# Reshaping a nanobody against a bacterial ABM domain protein

The surface this nanobody covered had two parts: a helical patch rich in charged side chains, and a strand with the short loop leading into it. Both belonged to a bacterial ABM domain-containing protein, and the binder was a single antibody domain of 113 residues.

Target sequence: MSVHVLIERRFKGSPYPEHLQAIANFRIRAMEQGGYIRGETFVSREDPREVLVLSVWSSAEQWEKWLACEERRKLEEEMAAYLDGDSRIRVLRMAADYVSEAYSAGAGGE

Starting nanobody: EVQLVESGGGVVQPGGSLRLSCVASRISIIGLSMAWYRQTPGNQRDWLATITPLGYTSYADSVKGRFTVSRDNAKNTVYLQMNSLRPEDTALYYCRDLNYNYWGQGTLVTVSS

Here is the predicted structure of the unmutated complex.
Amino acid sequence: MSVHVLIERRFKGSPYPEHLQAIANFRIRAMEQGGYIRGETFVSREDPREVLVLSVWSSAEQWEKWLACEERRKLEEEMAAYLDGDSRIRVLRMAADYVSEAYSAGAGGE
Amino acid sequence: EVQLVESGGGVVQPGGSLRLSCVASRISIIGLSMAWYRQTPGNQRDWLATITPLGYTSYADSVKGRFTVSRDNAKNTVYLQMNSLRPEDTALYYCRDLNYNYWGQGTLVTVSS
Repeated sequence: MSVHVLIERRFKGSPYPEHLQAIANFRIRAMEQGGYIRGETFVSREDPREVLVLSVWSSAEQWEKWLACEERRKLEEEMAAYLDGDSRIRVLRMAADYVSEAYSAGAGGE
Repeated sequence: EVQLVESGGGVVQPGGSLRLSCVASRISIIGLSMAWYRQTPGNQRDWLATITPLGYTSYADSVKGRFTVSRDNAKNTVYLQMNSLRPEDTALYYCRDLNYNYWGQGTLVTVSS
């Protein structure tokens, strides 16, 4: 089942183009991993220090392999100097997939 | 409210071992990525290790090969096995939930002869 991963980052000040490029570098490296489907980067309209990344992965396992990858760790370390606090990661399933699995386990899985 | 409580810290000689525990309450760790950090006075918290729900792990270079992170979902607990301890490992050790950003209060490890 695919997962949607939301990463929330808060910068010490409004991000410069190089900060947004650093996030794009995450995407480039993630695209080289198995299971990456797509991603987008958003800047909060209410507070431009808040930047959100939504990515879609073919499975939680593929996302977790990327999360635990040394290359990602190094990128996160480099970004930490610009952040006000820690990144927050939410791993989400589509509601339809959740419902389908729940009822397949009861109805079809015998 | 959600709590993460570290324990297992203490005084140990160089080369010794300790096992830290982080017990979560009012939140299940089953779906969470969990991490260990440490902090010395006057410094920011340093990341040490991460463990994902499926058990993938990563380590800071400074502790790779000496520290092992593990989880026991039935006990709602994350562990940090620390071997070959050095004086520079002296710090306050914290666990953290990467998904909701809960932090423990820390457990003190002192490595001295």

Numbering runs sequentially along each chain, with no antibody scheme. At the outset, the nanobody's CDR2 loop lay against the target's Glu61, Glu64, Lys65 and Ala68, while its framework reached Glu70 and Arg73. CDR3 ran along the target's Asp86 to Arg90.

All structures and binding outcomes here were computed, and none was measured. Each round changed the baseline, meaning the best design so far, and was judged against it.

Round 1. The variant carrying G55Y and Y100L was predicted to keep the baseline's affinity. In CDR2, Gly55 had only grazed the target's Glu64, and tyrosine found no lasting partner. In CDR3, Tyr100 had rested against the target's Arg90, whereas leucine just brushed Arg88. That ring contact seemed dispensable, unless the two changes offset each other. Neither was kept.

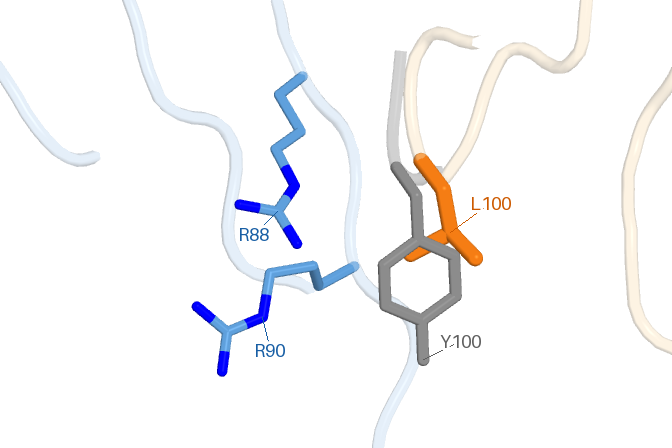
Y100L beside the target's Arg88 and Arg90, with the old side chain in gray, the new one in orange and target residues in blue. In every panel, a dashed line is a polar contact in that particular model; the discussion ignores those that don't recur across predictions.

Round 2. With S33F, the nanobody was modelled to bind far more loosely. Ser33, in CDR1, had lightly touched the target's Leu67, and the variant could not be placed reliably on the target. A phenyl ring next to a leucine sounds attractive, but there may have been room for only a small side chain.

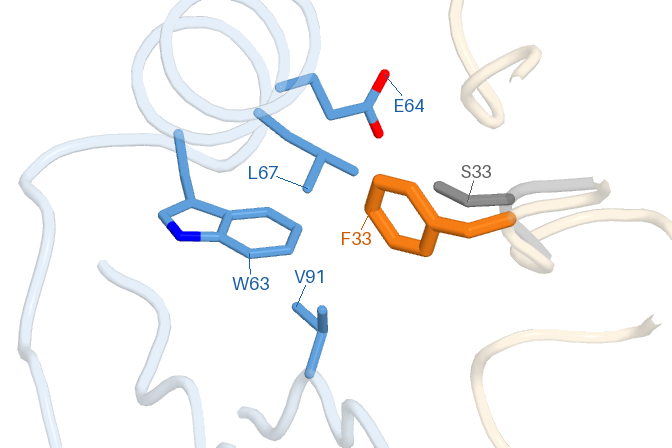
S33F with the target's Trp63, Glu64, Leu67 and Val91.

Round 3. Y59F had no expected effect on affinity. This CDR2 residue skimmed the target's Arg73 with or without its hydroxyl, which suggested that the group contributed little. The baseline kept its tyrosine.

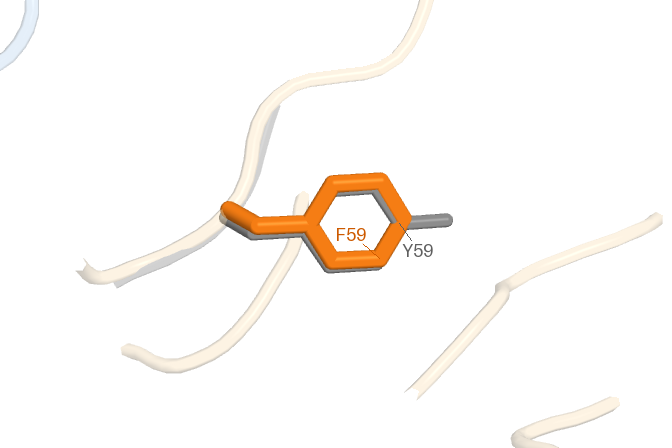
Y59F, with no target residue near enough to be drawn.

Round 4. T52R came out as a large predicted loss for binding. Thr52 of CDR2 had nestled against the target's Glu64 and hydrogen-bonded to it. Arginine offered a complementary charge, yet no trustworthy complex emerged. Its long side chain probably could not fit where the compact threonine had sat.

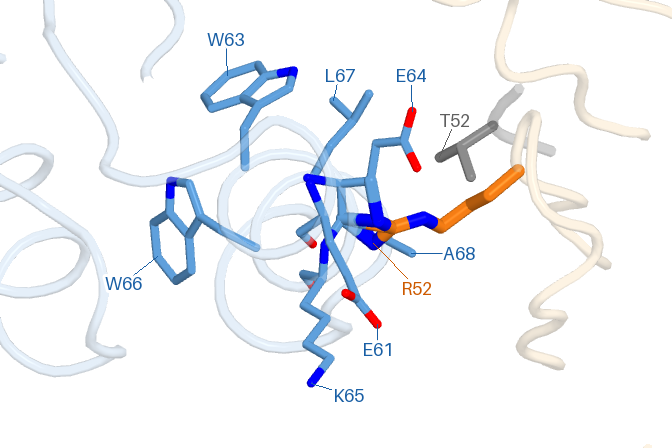
T52R among the target's Glu61, Trp63, Glu64, Lys65, Leu67 and Ala68.

Round 5. For N101E, the computation gave much weaker binding. Asn101 in CDR3 had leaned on the target's Arg88, and with glutamate the binding mode became uncertain. An acid might have paired with that arginine, but it also brought extra length and a negative charge near the target's Asp86, either of which could have hurt.

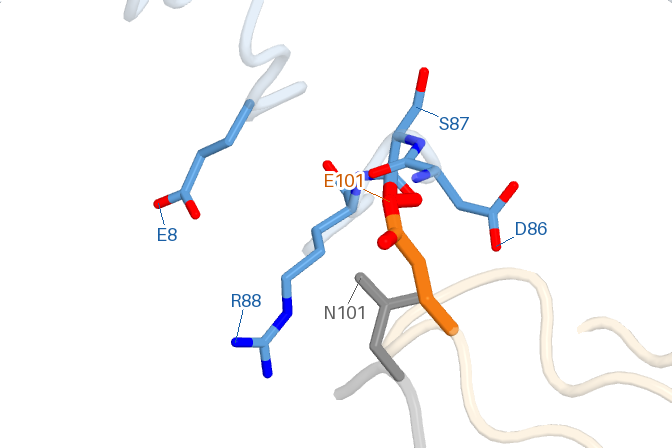
N101E with the target's Glu8, Asp86, Ser87 and Arg88.

Round 6. The T52N variant was predicted to lose a great deal of affinity. Asparagine is fairly small and can donate hydrogen bonds, but it gave no credible arrangement to replace threonine's hold on the target's Glu64. Taken with the arginine result, this pointed to a need for threonine's particular branched shape and hydroxyl position.

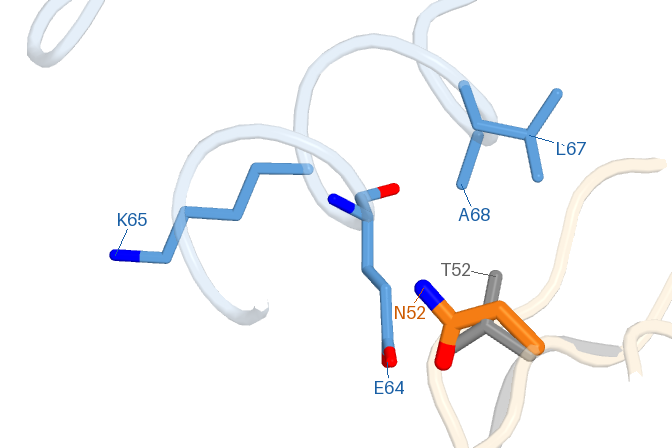
T52N laid onto the earlier design's pose, near the target's Glu64, Lys65, Leu67 and Ala68.

Round 7. With L54M and Y59F together, the nanobody was modelled to bind about as well as the baseline. Met54 in CDR2 preserved leucine's contacts with the target's Glu61 and Glu64, including the backbone hydrogen bond to Glu64, and also reached Ala60. Phe59 again only skimmed Arg73. Either hydrophobic side chain apparently served at 54, and the pair was left behind.

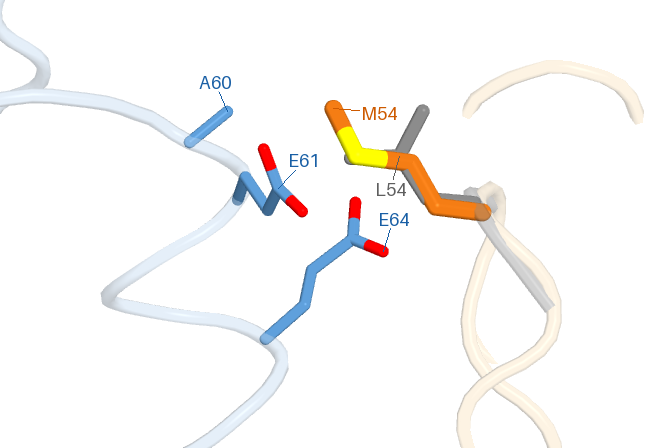
L54M with the target's Ala60, Glu61 and Glu64.

Round 8. The expected effect of S58F on affinity was strongly detrimental. Ser58 of CDR2 had sat against the target's Ala68, and phenylalanine left the nanobody without a dependable placement. Two small residues in contact imply a close approach, so a ring may have wedged the surfaces apart.

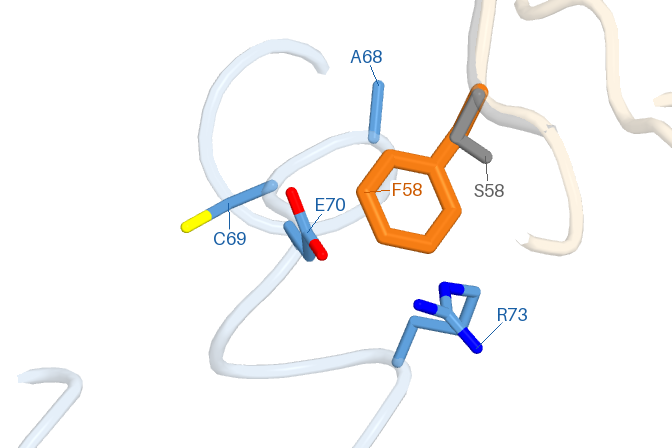
S58F laid onto the earlier design's pose, near the target's Ala68, Cys69, Glu70 and Arg73.

Round 9. N99V was a major setback for predicted binding. Asn99 in CDR3 had hydrogen-bonded to the backbone of the target's Ile89, on the strand. Valine has no polar side-chain group to do that job, which may explain why no convincing complex was found.

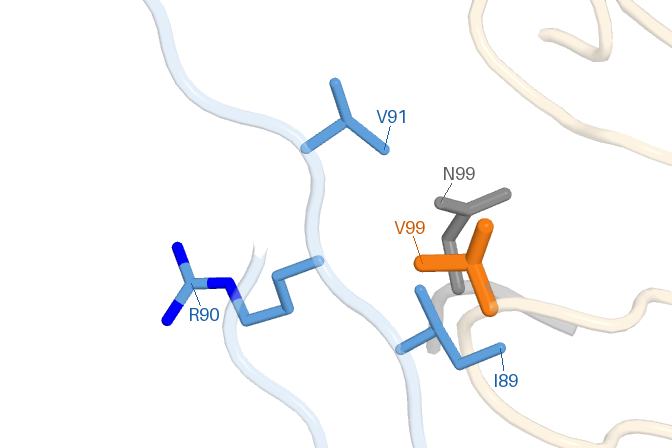
N99V with the target's Ile89, Arg90 and Val91.

Round 10. Far weaker binding was computed for N99W combined with N101E. These changes replaced the CDR3 asparagines that had met the target's Ile89 backbone and Arg88, and the variant's position on the target was left in doubt. N101E had already been damaging alone, so this round said little about tryptophan except that it offered no rescue.

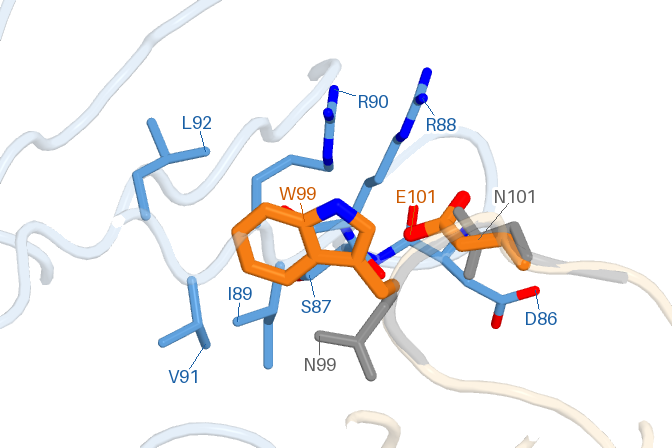
N99W and N101E laid onto the earlier design's pose, along the target's Asp86 to Leu92.

Round 11. The variant with N99W alone was predicted to lose much of its affinity. Asparagine's bond to the target's Ile89 backbone was gone, and no reliable docking took its place. Tryptophan can donate a hydrogen bond, but from a bulky, rigid ring that presumably could not match the small amide's geometry.

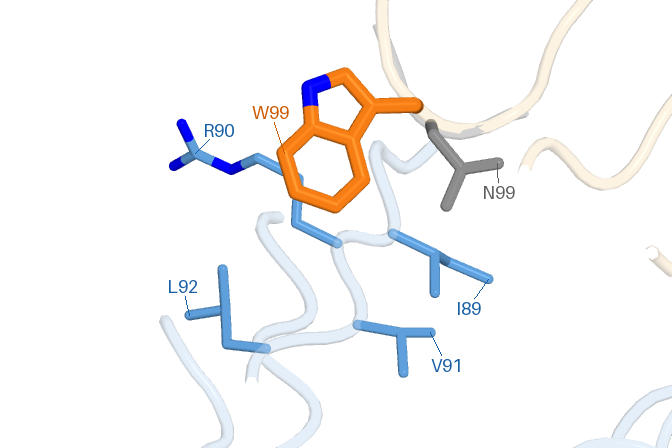
N99W with the target's Ile89, Arg90, Val91 and Leu92.

Round 12. With G31D and G55L, the nanobody was modelled to bind more tightly. Position 31 in CDR1 stayed clear of the target, and Leu55 grazed its Glu64 just as glycine had. New hydrogen bonds appeared elsewhere, from the binder's Ser58 to the target's Ala68 backbone, from Asn101 to the Asp86 backbone, and from Trp103 to Asp86. Replacing flexible glycines may have steadied the loops, though neither change could be credited separately. Both entered the baseline.

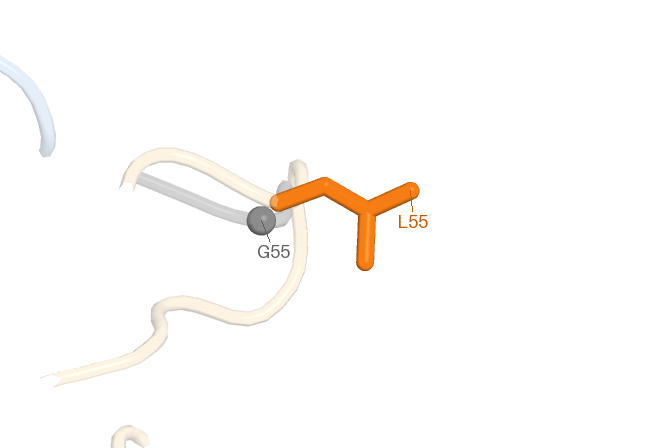
G55L, with no target residue close enough to be shown.

Round 13. Y56K had a severely detrimental effect on expected affinity. Tyr56 in CDR2 had spread across the target's Glu61, Glu64 and Lys65, hydrogen-bonding to Glu61. With lysine, the complex could not be modelled with any certainty. Despite the nearby acids, a flexible cation probably covered this patch poorly and may have been repelled by Lys65.

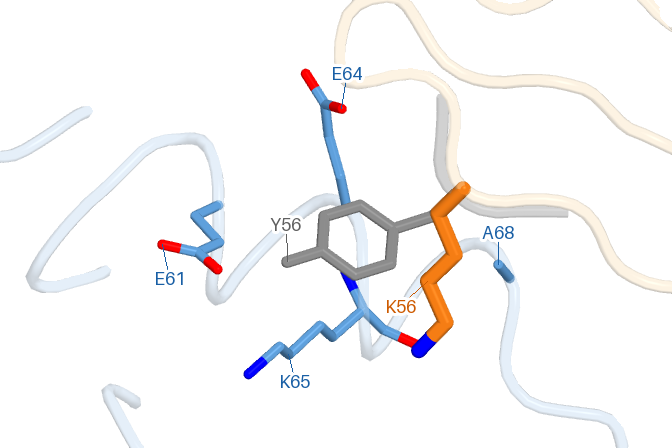
Y56K laid onto the earlier design's pose, near the target's Glu61, Glu64, Lys65 and Ala68.

Round 14. T57I counted as a gain for predicted binding. Both threonine and isoleucine at this CDR2 position only brushed the target's Ala68. Elsewhere, the binder's Leu54 came to rest on the target's Ala60, while the framework's Lys64 lost its salt bridge to the target's Glu70. The contacts gave no clear explanation, though the loop may have settled a little differently. Ile57 was carried forward.

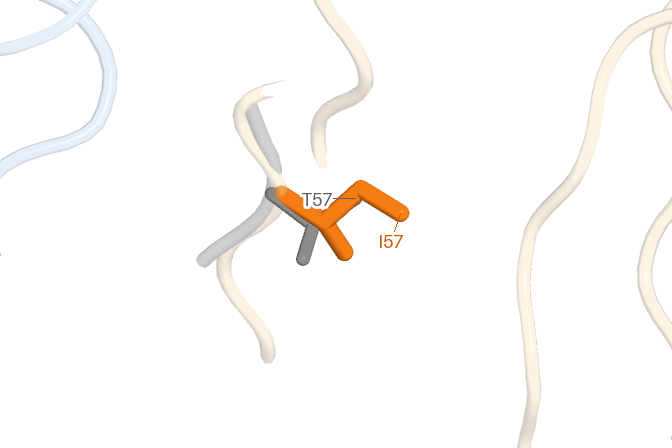
T57I, with no target residue within drawing range.

Round 15. The computation gave much weaker binding for P53E. Pro53 of CDR2 had pressed against the target's Glu64, and the variant found no well-defined place to sit. The change both removed proline's restraint on the backbone and set one acid beside another, and either could have been responsible.

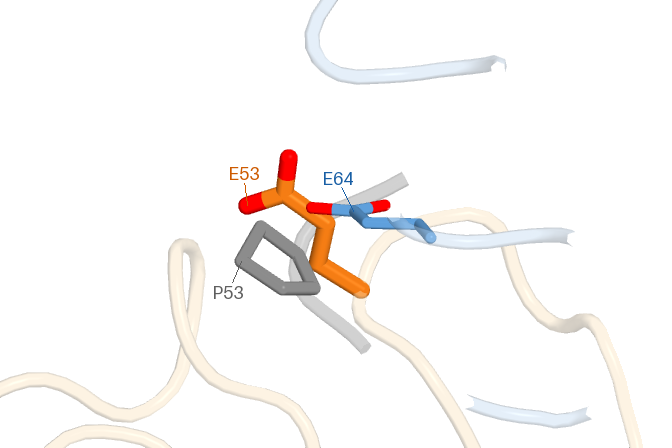
P53E next to the target's Glu64.

Round 16. The variant combining P53A and N101H was predicted to lose affinity heavily, although it still docked. Ala53 traded proline's side-on contact with the target's Glu64 for a backbone hydrogen bond. His101 lay against the target's Asp86, Ser87 and Arg88, keeping asparagine's bond to the Ser87 backbone but losing the one to Asp86. The binder's Arg96 also gained a salt bridge to Asp86. These new contacts evidently did not compensate, and the blame could not be divided between the changes.

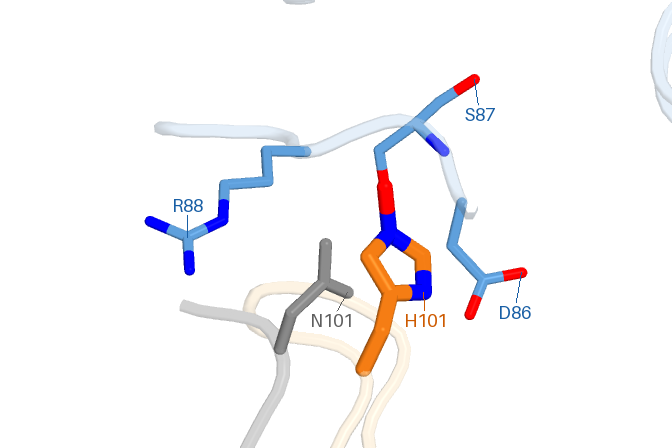
N101H with the target's Asp86, Ser87 and Arg88.

Round 17. With Y56I, the nanobody was modelled to bind more tightly. Isoleucine still covered the target's Glu61, Glu64 and Lys65, without tyrosine's hydrogen bond to Glu61. Given the lysine result, this site seemed to favor a nonpolar surface against the carbon stems of those charged side chains. Farther off, the binder's Asp61 no longer sat near the like-charged Glu70 of the target, which may have helped, while Arg96 lost its contact with Asp86 and Asn101 its bond to that residue's backbone. Ile56 joined the baseline.

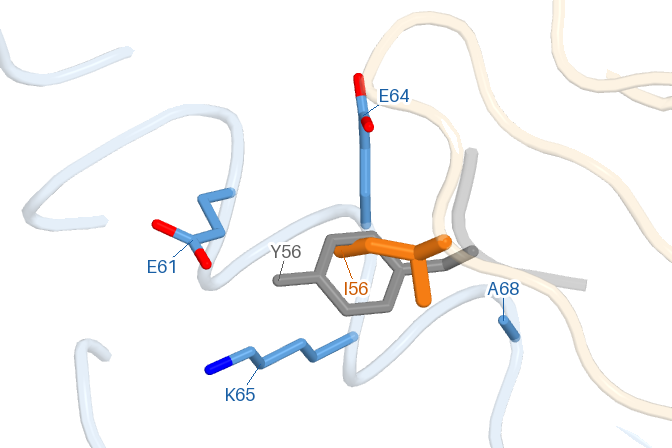
Y56I with the target's Glu61, Glu64, Lys65 and Ala68.

Round 18. Together, S33N and P53L were expected to be highly detrimental to affinity. Ser33 had been at the edge of the target's Leu67 and Pro53 against its Glu64, and the larger replacements yielded no believable complex. Neither was tested alone, but the result fitted earlier hints that both positions were intolerant of change.

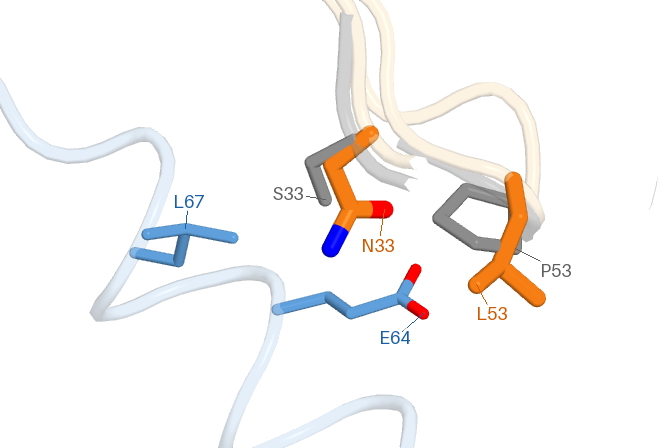
S33N and P53L with the target's Glu64 and Leu67.

Round 19. N99K amounted to a large loss for predicted binding. In the baseline, Asn99 held the target's Ile89 backbone through both its own backbone and its side chain. Lysine lost that grip and only glanced off Arg88 and Ile89, with its charge near an already basic strand. The binder's Trp47 and Ser58 picked up contacts with the target's Glu70 and Ala68, and its Asp61 again came close to Glu70. As with valine and tryptophan, the missing amide was the likely problem.

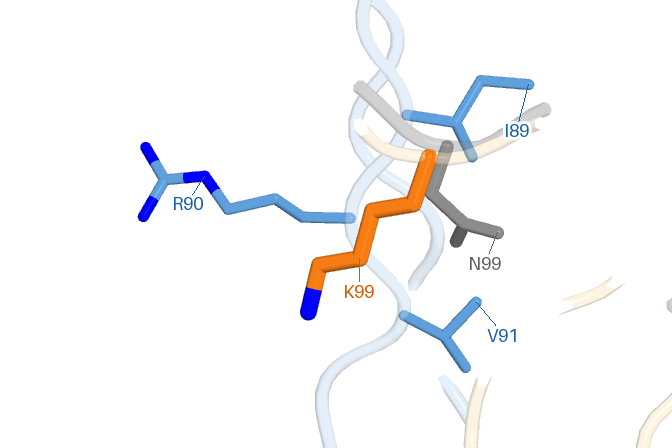
N99K with the target's Ile89, Arg90 and Val91.

The best design overall came from round 17 and carried G31D, G55L, Y56I and T57I. It was predicted to bind far better than the starting nanobody, with a confidently modelled interface.

Final nanobody: EVQLVESGGGVVQPGGSLRLSCVASRISIIDLSMAWYRQTPGNQRDWLATITPLLIISYADSVKGRFTVSRDNAKNTVYLQMNSLRPEDTALYYCRDLNYNYWGQGTLVTVSS

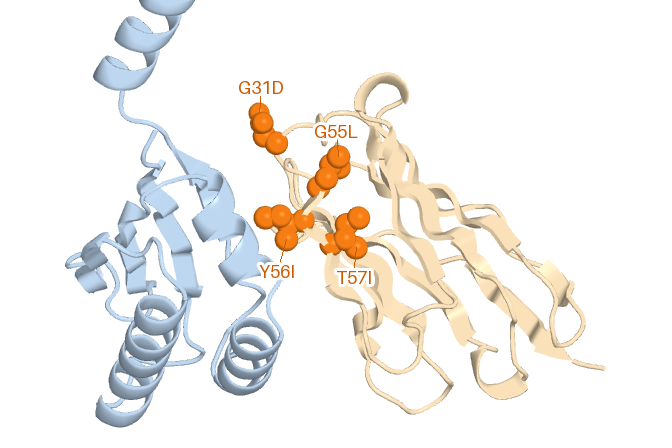
The whole final complex, with the target in pale blue, the binder in pale orange and the side chains that differ from the start as orange spheres.

On the target's helical patch, the predictions favored a close-fitting CDR2 centered on Glu64. That meant threonine at binder position 52 for its hydrogen bond, proline at 53, and leucine or methionine at 54, whose backbone also bonded to Glu64. Position 56 did best with a branched hydrophobic side chain lying across the target's Glu61, Glu64 and Lys65. A small serine at 58 bonded to the target's Ala68 backbone, with the binder's Thr50 also against Ala68 and Trp47 against Arg73. Isoleucine at 57 and the pairing of Asp31 with Leu55 were favored too, apparently for indirect reasons.

Along the strand and loop, the predictions favored small amides that could bond to the target's backbone: the binder's Asn99 to Ile89, and Asn101 to Ser87. Between them, Tyr100 lay against the target's Arg88 and Arg90, though it appeared more replaceable.

The predictions argued against bulky rings at binder positions 33 and 58, and against replacing Thr52, Pro53, Asn99 or Asn101. They also discouraged adding charges simply to match this highly charged surface. Arginine at 52, lysine at 56 and glutamate at 101 each had an opposite charge nearby, and each was computed to bind far worse.